Researcher: The target is an RNA-binding protein from Eubacteriales, possibly a single domain of it: MCESNAYLKDGDNEVMLMESVDTIEPYENGLKLMDSFGKQMFIKAKIKNMTLLNHRIILEKLPLDNL

The starting binder is a nanobody with this sequence: DVQLVESGGGLVQPGGSLRLSCAASGDVISTFFMGWYRQAPGKQRELVATIMSSGSTNYADSVKGRFTISRDNAKNTVYLQMNSLRPEDTAVYYCNALIQRSRSRYDWYWGQGTLVTVSS

Predicted starting complex, target first:
């Protein structure tokens, strides 16, 4: 079973936010993520893309006019 | 809670230099992203420079080669070294960060802004 990791992307740069993401769902003006161990993350971001065969979920900052 | 505290703004002549600082204080577990944005009168807020917790940086084209962003992870502080300043760099500079403020909460924070004026 291959699980995907979530990254925050800014330009060409990335940082891993959560390993082994189990679920992602809308929550308030952002996302709720949960990993395979039940760790939760609530973050105001949007999904840019998902490359599931490469186990990558790319998040990015919400547009400035939504802040 | 968490707040971002900016310092270092002021009045400087063209060609001069200024160093901005922004420290995250309060219930800060970790920071993933810190950066600087600016807003000139009558314009939209725009990206200036950002730095990831990994040290990777991103710069707006208009500031490349003149501005340098750096961070001190132990102090949760980001710096912007601004060299060769031009009148078009005049703006309010805002600090922005993605901060883990609790076990499960990751939020974006903005500072109140620090004014940089470049004029002769």
């Amino acid at each position: 079973m291959c699980e995907s990791n979530a990254y925050l992307k800014d330009g060409d740069n990335e940082v891993m936010l959560m390993e082994s993401v189990d679920t992602i769902e809308p929550y308030e003006n952002g996302l709720k993520l949960m990993d395979s161990f039940g760790k939760q993350m609530f973050i105001k971001a949007k999904i840019k893309n998902m490359t599931l065969l490469n186990h990558r979920i790319i998040l990015e900052k919400l547009p400035l006019d939504n802040l | 809670d968490v707040q971002l505290v900016e310092s270092g703004g002021g009045l400087v002549q063209p060609g001069g230099s200024l160093r901005l600082s922004c420290a995250a204080s309060g219930d800060v577990i970790s920071t993933f992203f810190m950066g600087w944005y600016r807003q000139a009168p009558g314009k939209q807020r725009e990206l200036v420079a950002t730095i990831m917790s990994s040290g990777s940086t991103n710069y707006a084209d208009s500031v490349k080669g003149r501005f340098t962003i750096s961070r001190d992870n132990a102090k949760n502080t980001v710096y912007l070294q601004m060299n060769s300043l031009r009148p078009e760099d005049t703006a309010v500079y805002y600090c922005n960060a993605l901060i883990q403020r609790s076990r499960s909460r990751y939020d974006w924070y903005w500072g109140q802004g620090t004014l940089v004026t470049v004029s002769s």

Where do they meet?

Modeller: Mostly along the target's strands. The binder's CDR1 and CDR2 loops cover target Asp10, Asn13 to Val15, and Leu17. CDR3 lies along target Gln40 to Lys44 and also reaches Leu8 and Lys61, while the framework meets target Lys61, Leu64 and Leu67. Numbering is sequential along each chain and follows no antibody scheme. All the structures are predictions, and every change in binding is a computer model's judgement of them, with nothing measured.

Researcher: What does Ser54Ile/Arg105Leu do to the starting binder?

Modeller: It is expected to help, so this mutant becomes the incumbent, the best design so far and the base for further mutations. In CDR2, Ser54 only grazes target Glu14, and isoleucine brushes Val15 as well. In CDR3, Leu105 rests on target Phe42, as arginine does. Both mutations put nonpolar side chains near nonpolar target residues, which may explain the gain, but neither can be credited alone.

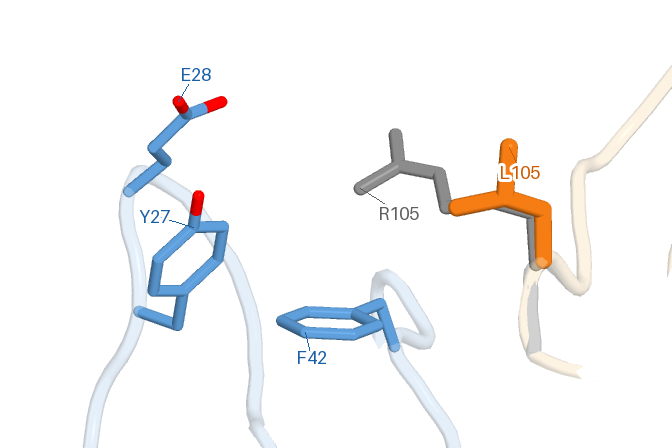
Arg105Leu, with the old side chain in gray, the new one in orange, and target Tyr27, Glu28 and Phe42 in blue. These views use one predicted model apiece and draw its polar contacts as dashes; the description keeps to bonds found in a majority of the models.

Researcher: How about Phe32Val/Phe33Trp/Ser104Ala?

Modeller: This is expected to help too, and all three carry forward. In CDR1, Val32 loosens the contact with target Val15 and Leu17. Trp33 keeps the packing on target Leu8 and Asp10, reaches Lys61, and hydrogen-bonds to Asp10, although binder Asn58 loses its own bond there. In CDR3, Ala104 retains serine's packing on target Gln40 and Phe42 and its backbone bond to Phe42. Tryptophan's larger ring, with its NH donor, is a plausible contributor.

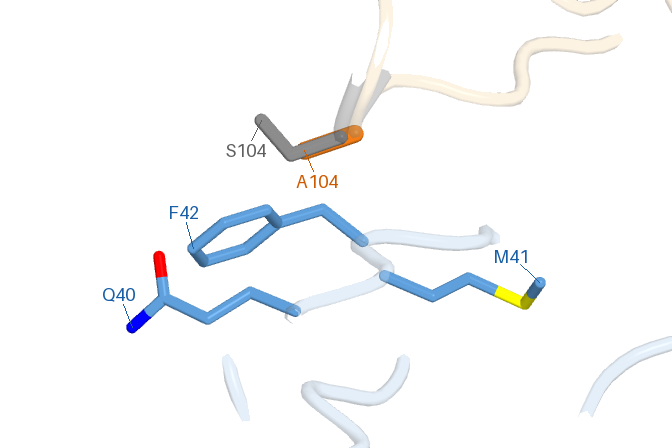
Ser104Ala beside target Gln40, Met41 and Phe42.

Researcher: What happens with Ser56Gln/Tyr106Met?

Modeller: The pair is expected to hurt badly, and the incumbent stays. There, Ser56 in CDR2 touches target Asn13, while Tyr106 in CDR3 lies against target Met41 and Ile43 and pairs its backbone with Phe42. The mutant cannot be placed reliably on the target, so its contacts are unknown and either mutation could be responsible.

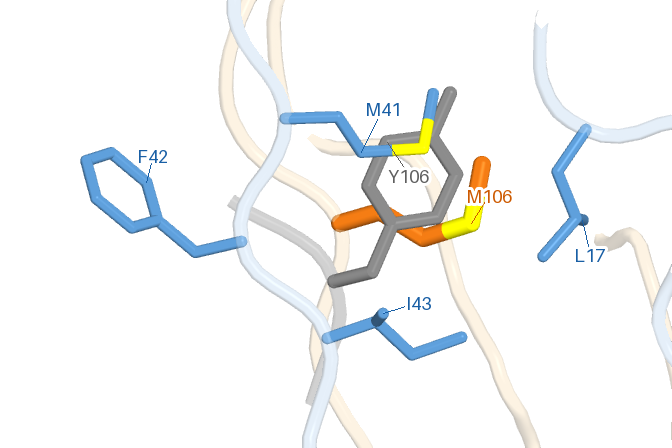
Tyr106Met with target Leu17, Met41, Phe42 and Ile43.

Researcher: And Ser56Lys/Ala104Gly?

Modeller: It is expected to hurt greatly, so neither is kept. Lysine puts a long, charged chain where serine meets target Asn13. Glycine removes the methyl group beside target Gln40 and Phe42 and may loosen a backbone that bonds to the target. With no dependable structure for the mutant, these remain inferences.

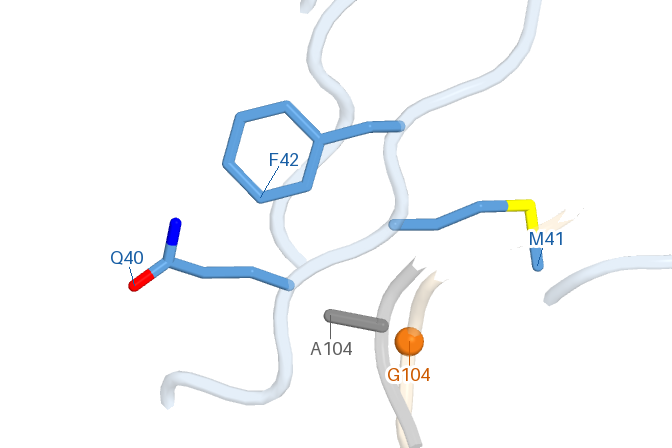
Ala104Gly next to target Gln40, Met41 and Phe42.

Researcher: What of Val32Phe/Ser53Ala/Trp108Glu?

Modeller: Together they are expected to hurt severely and are dropped. Binder Val32 and Ser53 touch the target only lightly, whereas Trp108 in CDR3 lies against target Lys44 and Lys61 and hydrogen-bonds to the Lys44 backbone. Glutamate might seem a natural partner for lysines, but their long hydrocarbon stems may prefer a broad ring. No clear binding arrangement emerges to confirm that.

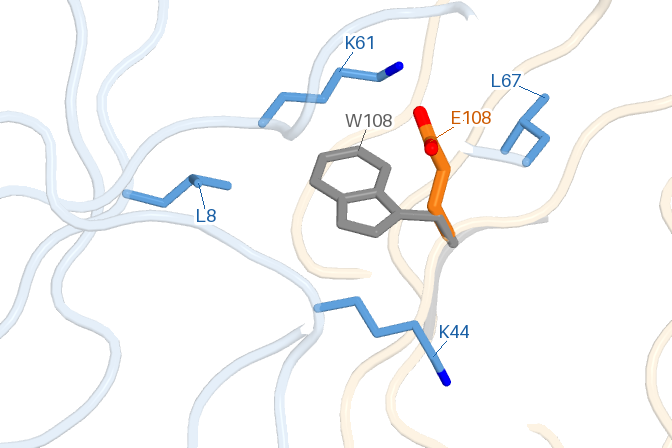
Trp108Glu laid onto the earlier design's pose, with target Leu8, Lys44, Lys61 and Leu67.

Researcher: How does Asn58Gln/Tyr106Asp fare?

Modeller: This mutant is expected to hurt a great deal, leaving the incumbent in place. Asn58 in CDR2 merely skirts target Asp10, Gly11 and Asn13. Aspartate at 106 would offer a short, charged group to nonpolar target Met41 and Ile43, which looks the likelier problem, although the mutant's placement is too uncertain to tell.

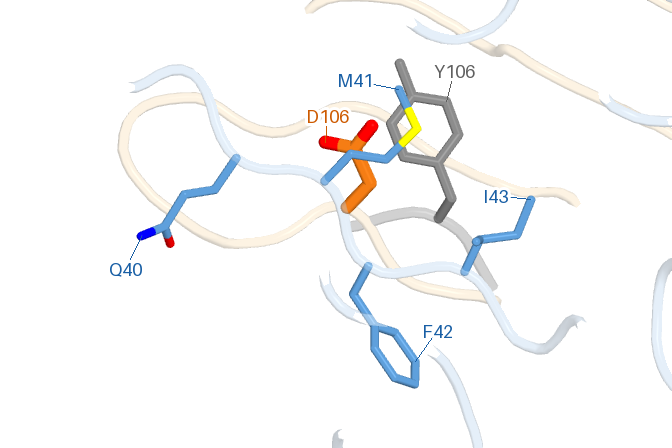
Tyr106Asp with target Gln40, Met41, Phe42 and Ile43.

Researcher: What comes of Met52Asn/Ala104Leu/Leu105Tyr?

Modeller: The combination is expected to hurt heavily and is set aside. Met52 in CDR2 spreads over target Leu8, Asp10 and Asn13 to Val15, a surface that short, polar asparagine may cover poorly. The other mutations both add bulk beside target Phe42. There is no trustworthy pose to separate these effects.

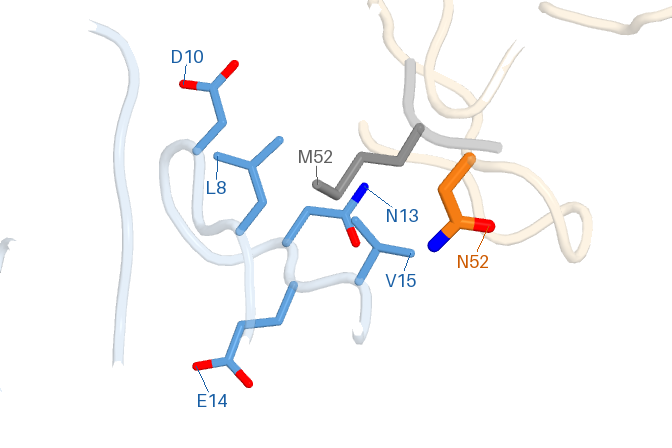
Met52Asn among target Leu8, Asp10, Asn13, Glu14 and Val15.

Researcher: And Thr57Asn/Trp108Tyr?

Modeller: These are expected to hurt sharply, so the incumbent stands. Thr57 in CDR2 has a backbone hydrogen bond with target Asn13, which asparagine could in principle keep. Tyrosine at 108 is still aromatic, but may be unable to span target Lys44 and Lys61 while bonding to the Lys44 backbone. The prediction leaves the new contacts unresolved.

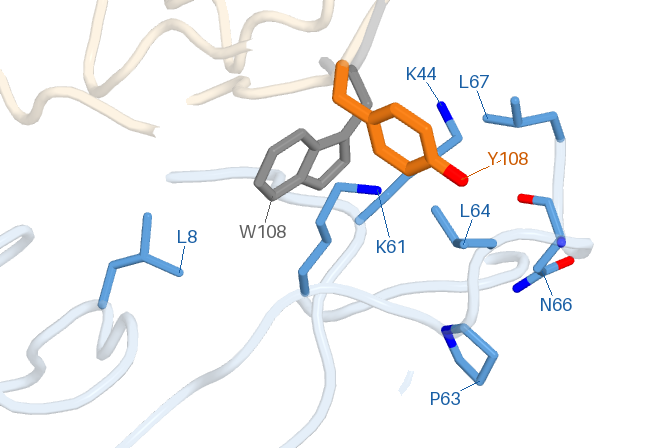
Trp108Tyr laid onto the earlier design's pose, with target residues including Leu8, Lys44, Lys61 and Leu67.

Researcher: What does Met52Leu do alone?

Modeller: It is expected to help, and Leu52 joins the incumbent. Leucine still covers target Asp10 and Asn13 to Val15, though it gives up Leu8. Elsewhere, binder Ile54 settles onto target Val15 and binder Trp108 reaches target Leu67, while binder Thr50 loses its packing on target Asp10. A branched, less flexible side chain that stays nonpolar may seat CDR2 better.

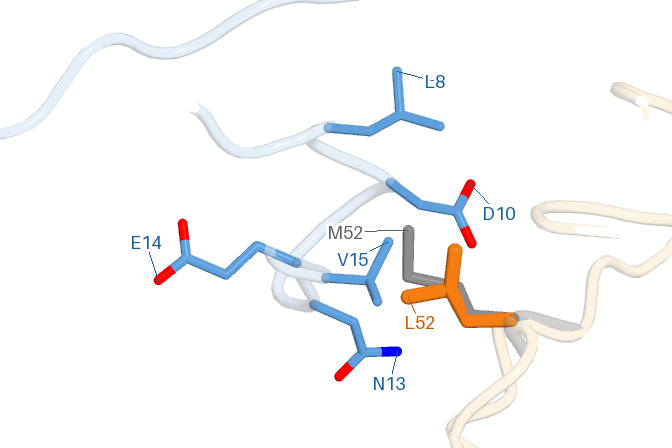
Met52Leu among target Leu8, Asp10, Asn13, Glu14 and Val15.

Researcher: And Tyr106Met by itself?

Modeller: Even alone, it is expected to hurt badly, so tyrosine stays. Methionine touches target Leu17 and Met41 but loses Ile43 and the backbone bond to Phe42. The effect spreads: binder Ala104 stops packing on target Gln40 and Phe42, and binder Ile54 on target Val15. This suggests that tyrosine holds CDR3 in register with the target strand.

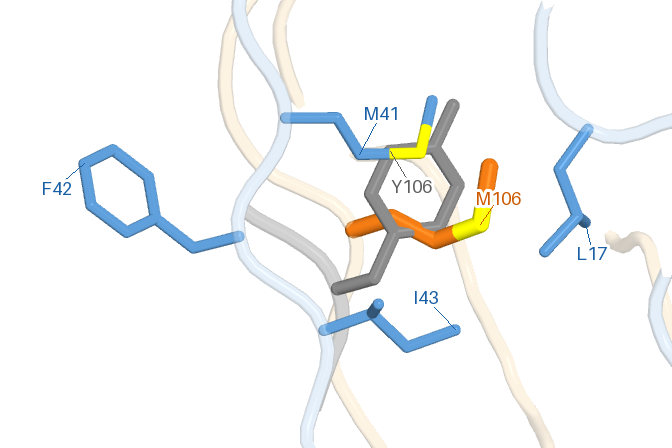
Tyr106Met beside target Leu17, Met41, Phe42 and Ile43.

Researcher: What about Leu98Ile/Arg103Ser/Leu105Gln?

Modeller: This CDR3 trio is expected to hurt greatly and is not kept. In the incumbent, Leu98 sits against target Ile43, Arg103 grazes target Gln40, and Leu105 rests on target Phe42. Altered branching at 98 or a polar amide at 105 could disturb that packing, but without a reliable structure the cause stays open.

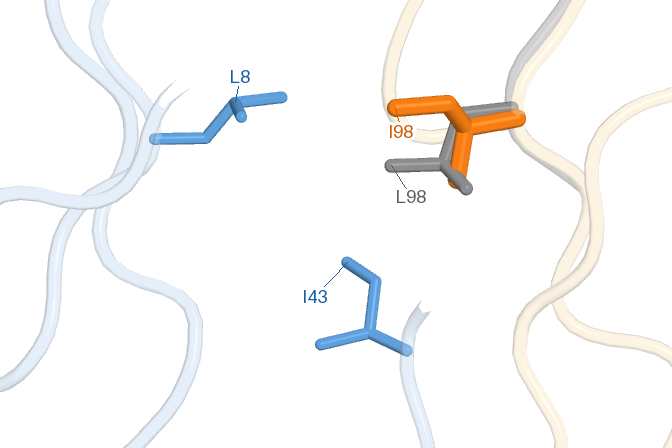
Leu98Ile near target Leu8 and Ile43.

Researcher: How does Ser56Thr/Asn96His compare?

Modeller: The pair is expected to help, and both enter the incumbent. Thr56 meets target Asn13 as serine does. At the base of CDR3, His96 keeps asparagine's hydrogen bond to target Lys61 and adds packing against it, while framework Tyr37 loses its bond to that lysine. A ring that both bonds and packs may suit this spot, though threonine could share the credit.

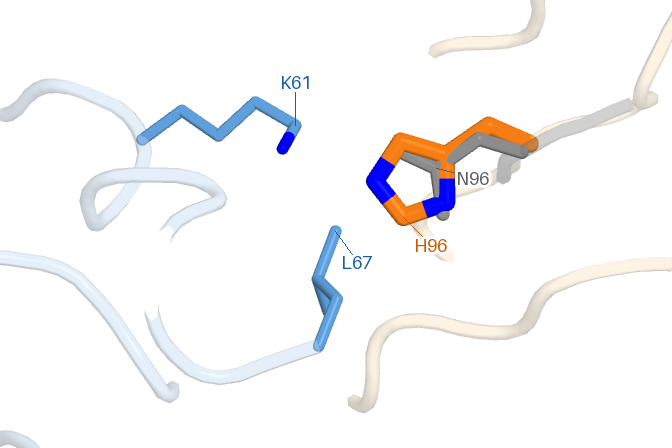
Asn96His with target Lys61 and Leu67.

Researcher: What follows from Asn58Tyr/Ala104Ile?

Modeller: It is expected to hurt severely, and the incumbent is unchanged. Tyrosine puts a large ring where Asn58 only brushes the target around Gly11. Isoleucine, like leucine earlier, enlarges position 104 beside target Gln40 and Phe42, perhaps obstructing the backbone pairing. Crowding at either site is conjecture, since the mutant has no settled pose.

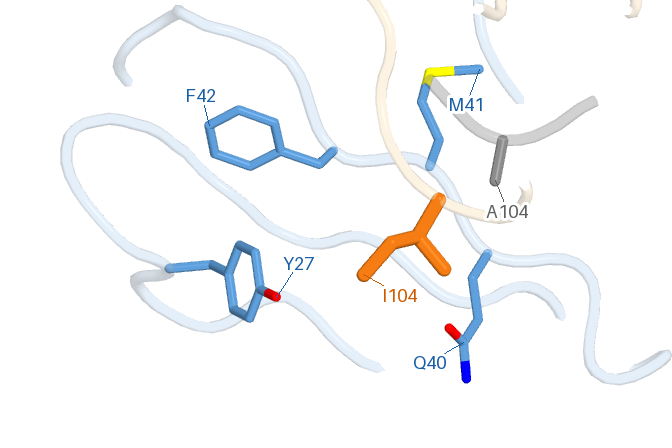
Ala104Ile beside target Tyr27, Gln40, Met41 and Phe42.

Researcher: And Leu98Tyr/Ala104Leu?

Modeller: This too is expected to hurt a great deal and is discarded. Tyrosine may be too large for Leu98's place against target Ile43, and position 104 again gains bulk beside target Phe42. Its contacts cannot be predicted with confidence. The pattern suggests little room at 104, although each enlargement comes with another mutation.

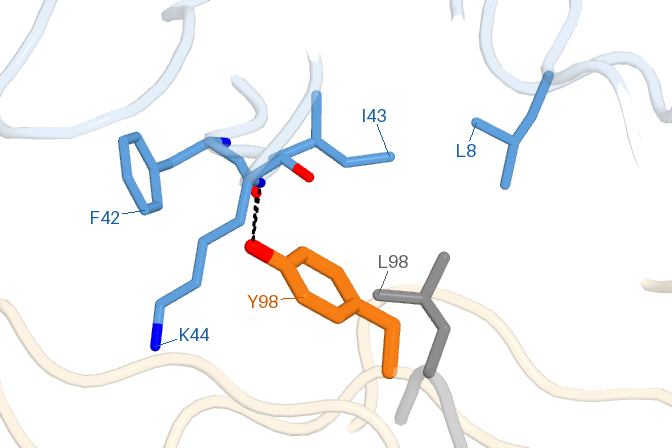
Leu98Tyr near target Leu8, Phe42, Ile43 and Lys44.

Researcher: What does Tyr106Phe do?

Modeller: It is expected to hurt, though less than methionine, and Tyr106 remains. Phenylalanine preserves the packing on target Met41 and Ile43 and the backbone bond to Phe42, which supports a role for the ring. The missing hydroxyl apparently matters too, but the contacts do not show why.

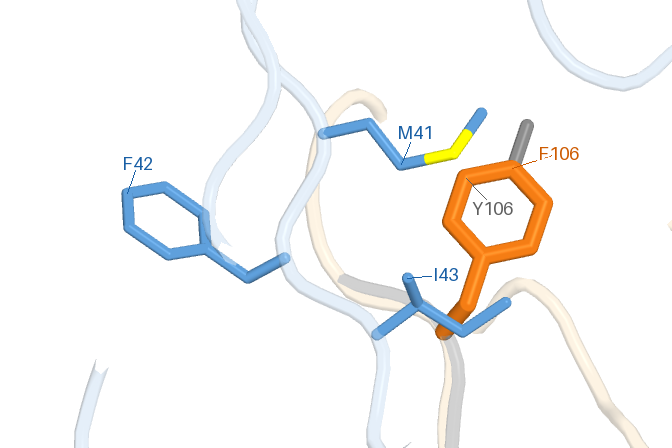
Tyr106Phe against target Met41, Phe42 and Ile43.

Researcher: How about His96Asn/Ala104Gly?

Modeller: That mutant is expected to hurt heavily, so the incumbent holds. Asn96 still hydrogen-bonds to target Lys61, and Gly104 still pairs with the backbone of target Phe42, but both positions lose their packing. Binder Ile54 also stops packing on target Val15. The hydrogen bonds seem insufficient without close side-chain contact around them.

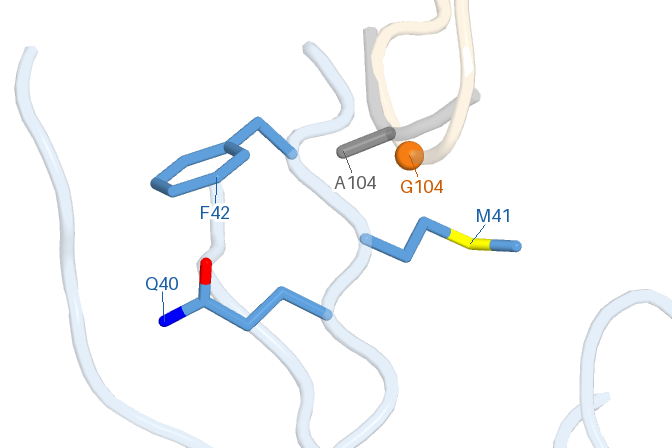
Ala104Gly with target Gln40, Met41 and Phe42.

Researcher: And Ile54Ser/Ala104Gly?

Modeller: These are expected to hurt badly, and neither carries forward. Serine at 54 gives up target Val15 and finds no steady partner. Gly104 again keeps its backbone bond while losing its packing on target Gln40 and Phe42, and binder Leu105 loses Phe42 too. Every mutant with Gly104 fares poorly, suggesting that alanine's methyl matters, though none isolates it.

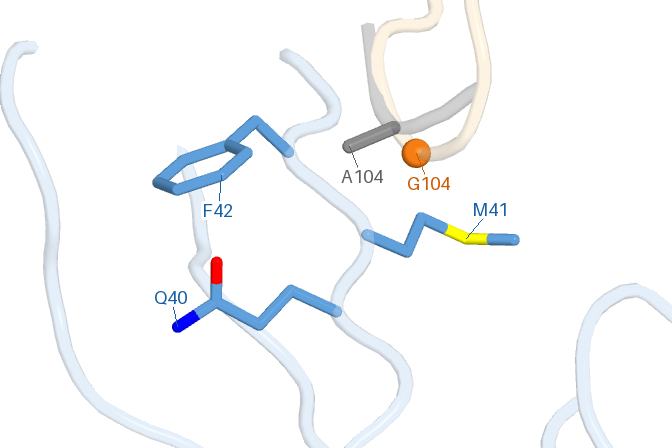
Ala104Gly alongside target Gln40, Met41 and Phe42.

Researcher: What happens with His96Arg/Trp108Phe?

Modeller: The pair is expected to hurt sharply and is dropped. Binder His96 and Trp108 both lie against target Lys61. Arginine would bring positive charge near that lysine, while phenylalanine has a smaller ring and no side-chain donor for the backbone of target Lys44. Either could matter, but no credible arrangement of the complex emerges.

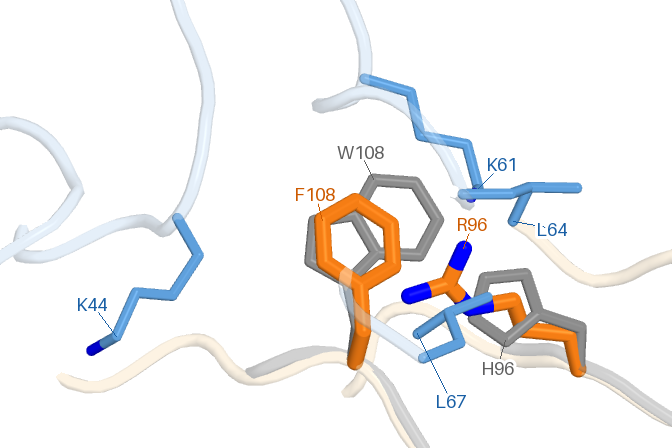
His96Arg/Trp108Phe laid onto the earlier design's pose, with target Lys44, Lys61, Leu64 and Leu67.

Researcher: What about Leu52His/Arg103Pro?

Modeller: It is expected to hurt greatly, so the incumbent stays. Where Leu52 covers target Asp10 and Asn13 to Val15, histidine only grazes Val15 and Met16. Pro103, like arginine, just brushes target Gln40. The binder shifts: its Trp33 trades target Leu8 and the Asp10 hydrogen bond for Val15, its Tyr37 leaves target Leu64 and bonds to Asp10, and its Trp108 gains target Leu8. Histidine may fit poorly, or proline may reshape CDR3.

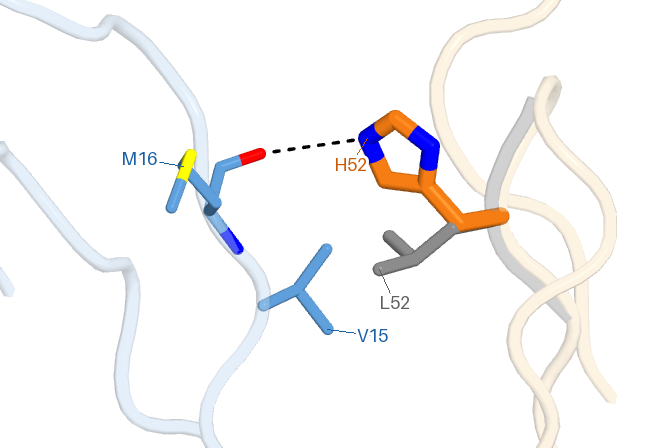
Leu52His with the old binder laid onto the new pose, beside target Val15 and Met16.

Researcher: Which design comes out best overall?

Modeller: The incumbent carrying Phe32Val/Phe33Trp/Met52Leu/Ser54Ile/Ser56Thr/Asn96His/Ser104Ala/Arg105Leu. Together these mutations are expected to help greatly relative to the start, and the predicted interface is moderately confident. Its sequence is: DVQLVESGGGLVQPGGSLRLSCAASGDVISTVWMGWYRQAPGKQRELVATILSIGTTNYADSVKGRFTISRDNAKNTVYLQMNSLRPEDTAVYYCHALIQRSRALYDWYWGQGTLVTVSS

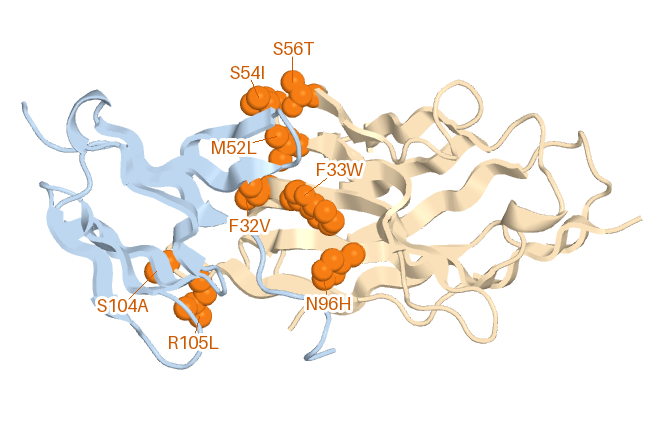
The whole final complex, with the target in pale blue, the binder in pale orange, and side chains that differ from the start as orange spheres.

Researcher: So what does this target want from a binder?

Modeller: The predictions favor a CDR3 that pairs its backbone with target Phe42 through positions 104 and 106 and packs closely around those bonds. That means small alanine at 104, tyrosine at 106 against target Met41 and Ile43, and leucines at 98 and 105 on target Ile43 and Phe42. By the target's lysines they favor rings that can hydrogen-bond: His96 at target Lys61, and Trp108 across target Lys44 and Lys61. Binder Asp107 adds a salt bridge to target Lys44.

Along target Leu8 to Val15, they favor Trp33 bonding to target Asp10, nonpolar Leu52 and Ile54, and a small side chain at 56. Binder Thr50 and Thr57 supply hydrogen bonds, while framework Tyr37 and Trp110 cover target Leu64.

The preferences for Leu52 and Tyr106 rest on single mutations, while the others are inferred from combinations. With that caution, the predictions argue against replacing Tyr106 or Trp108, putting glycine or a bulky residue at 104, or making position 52 polar.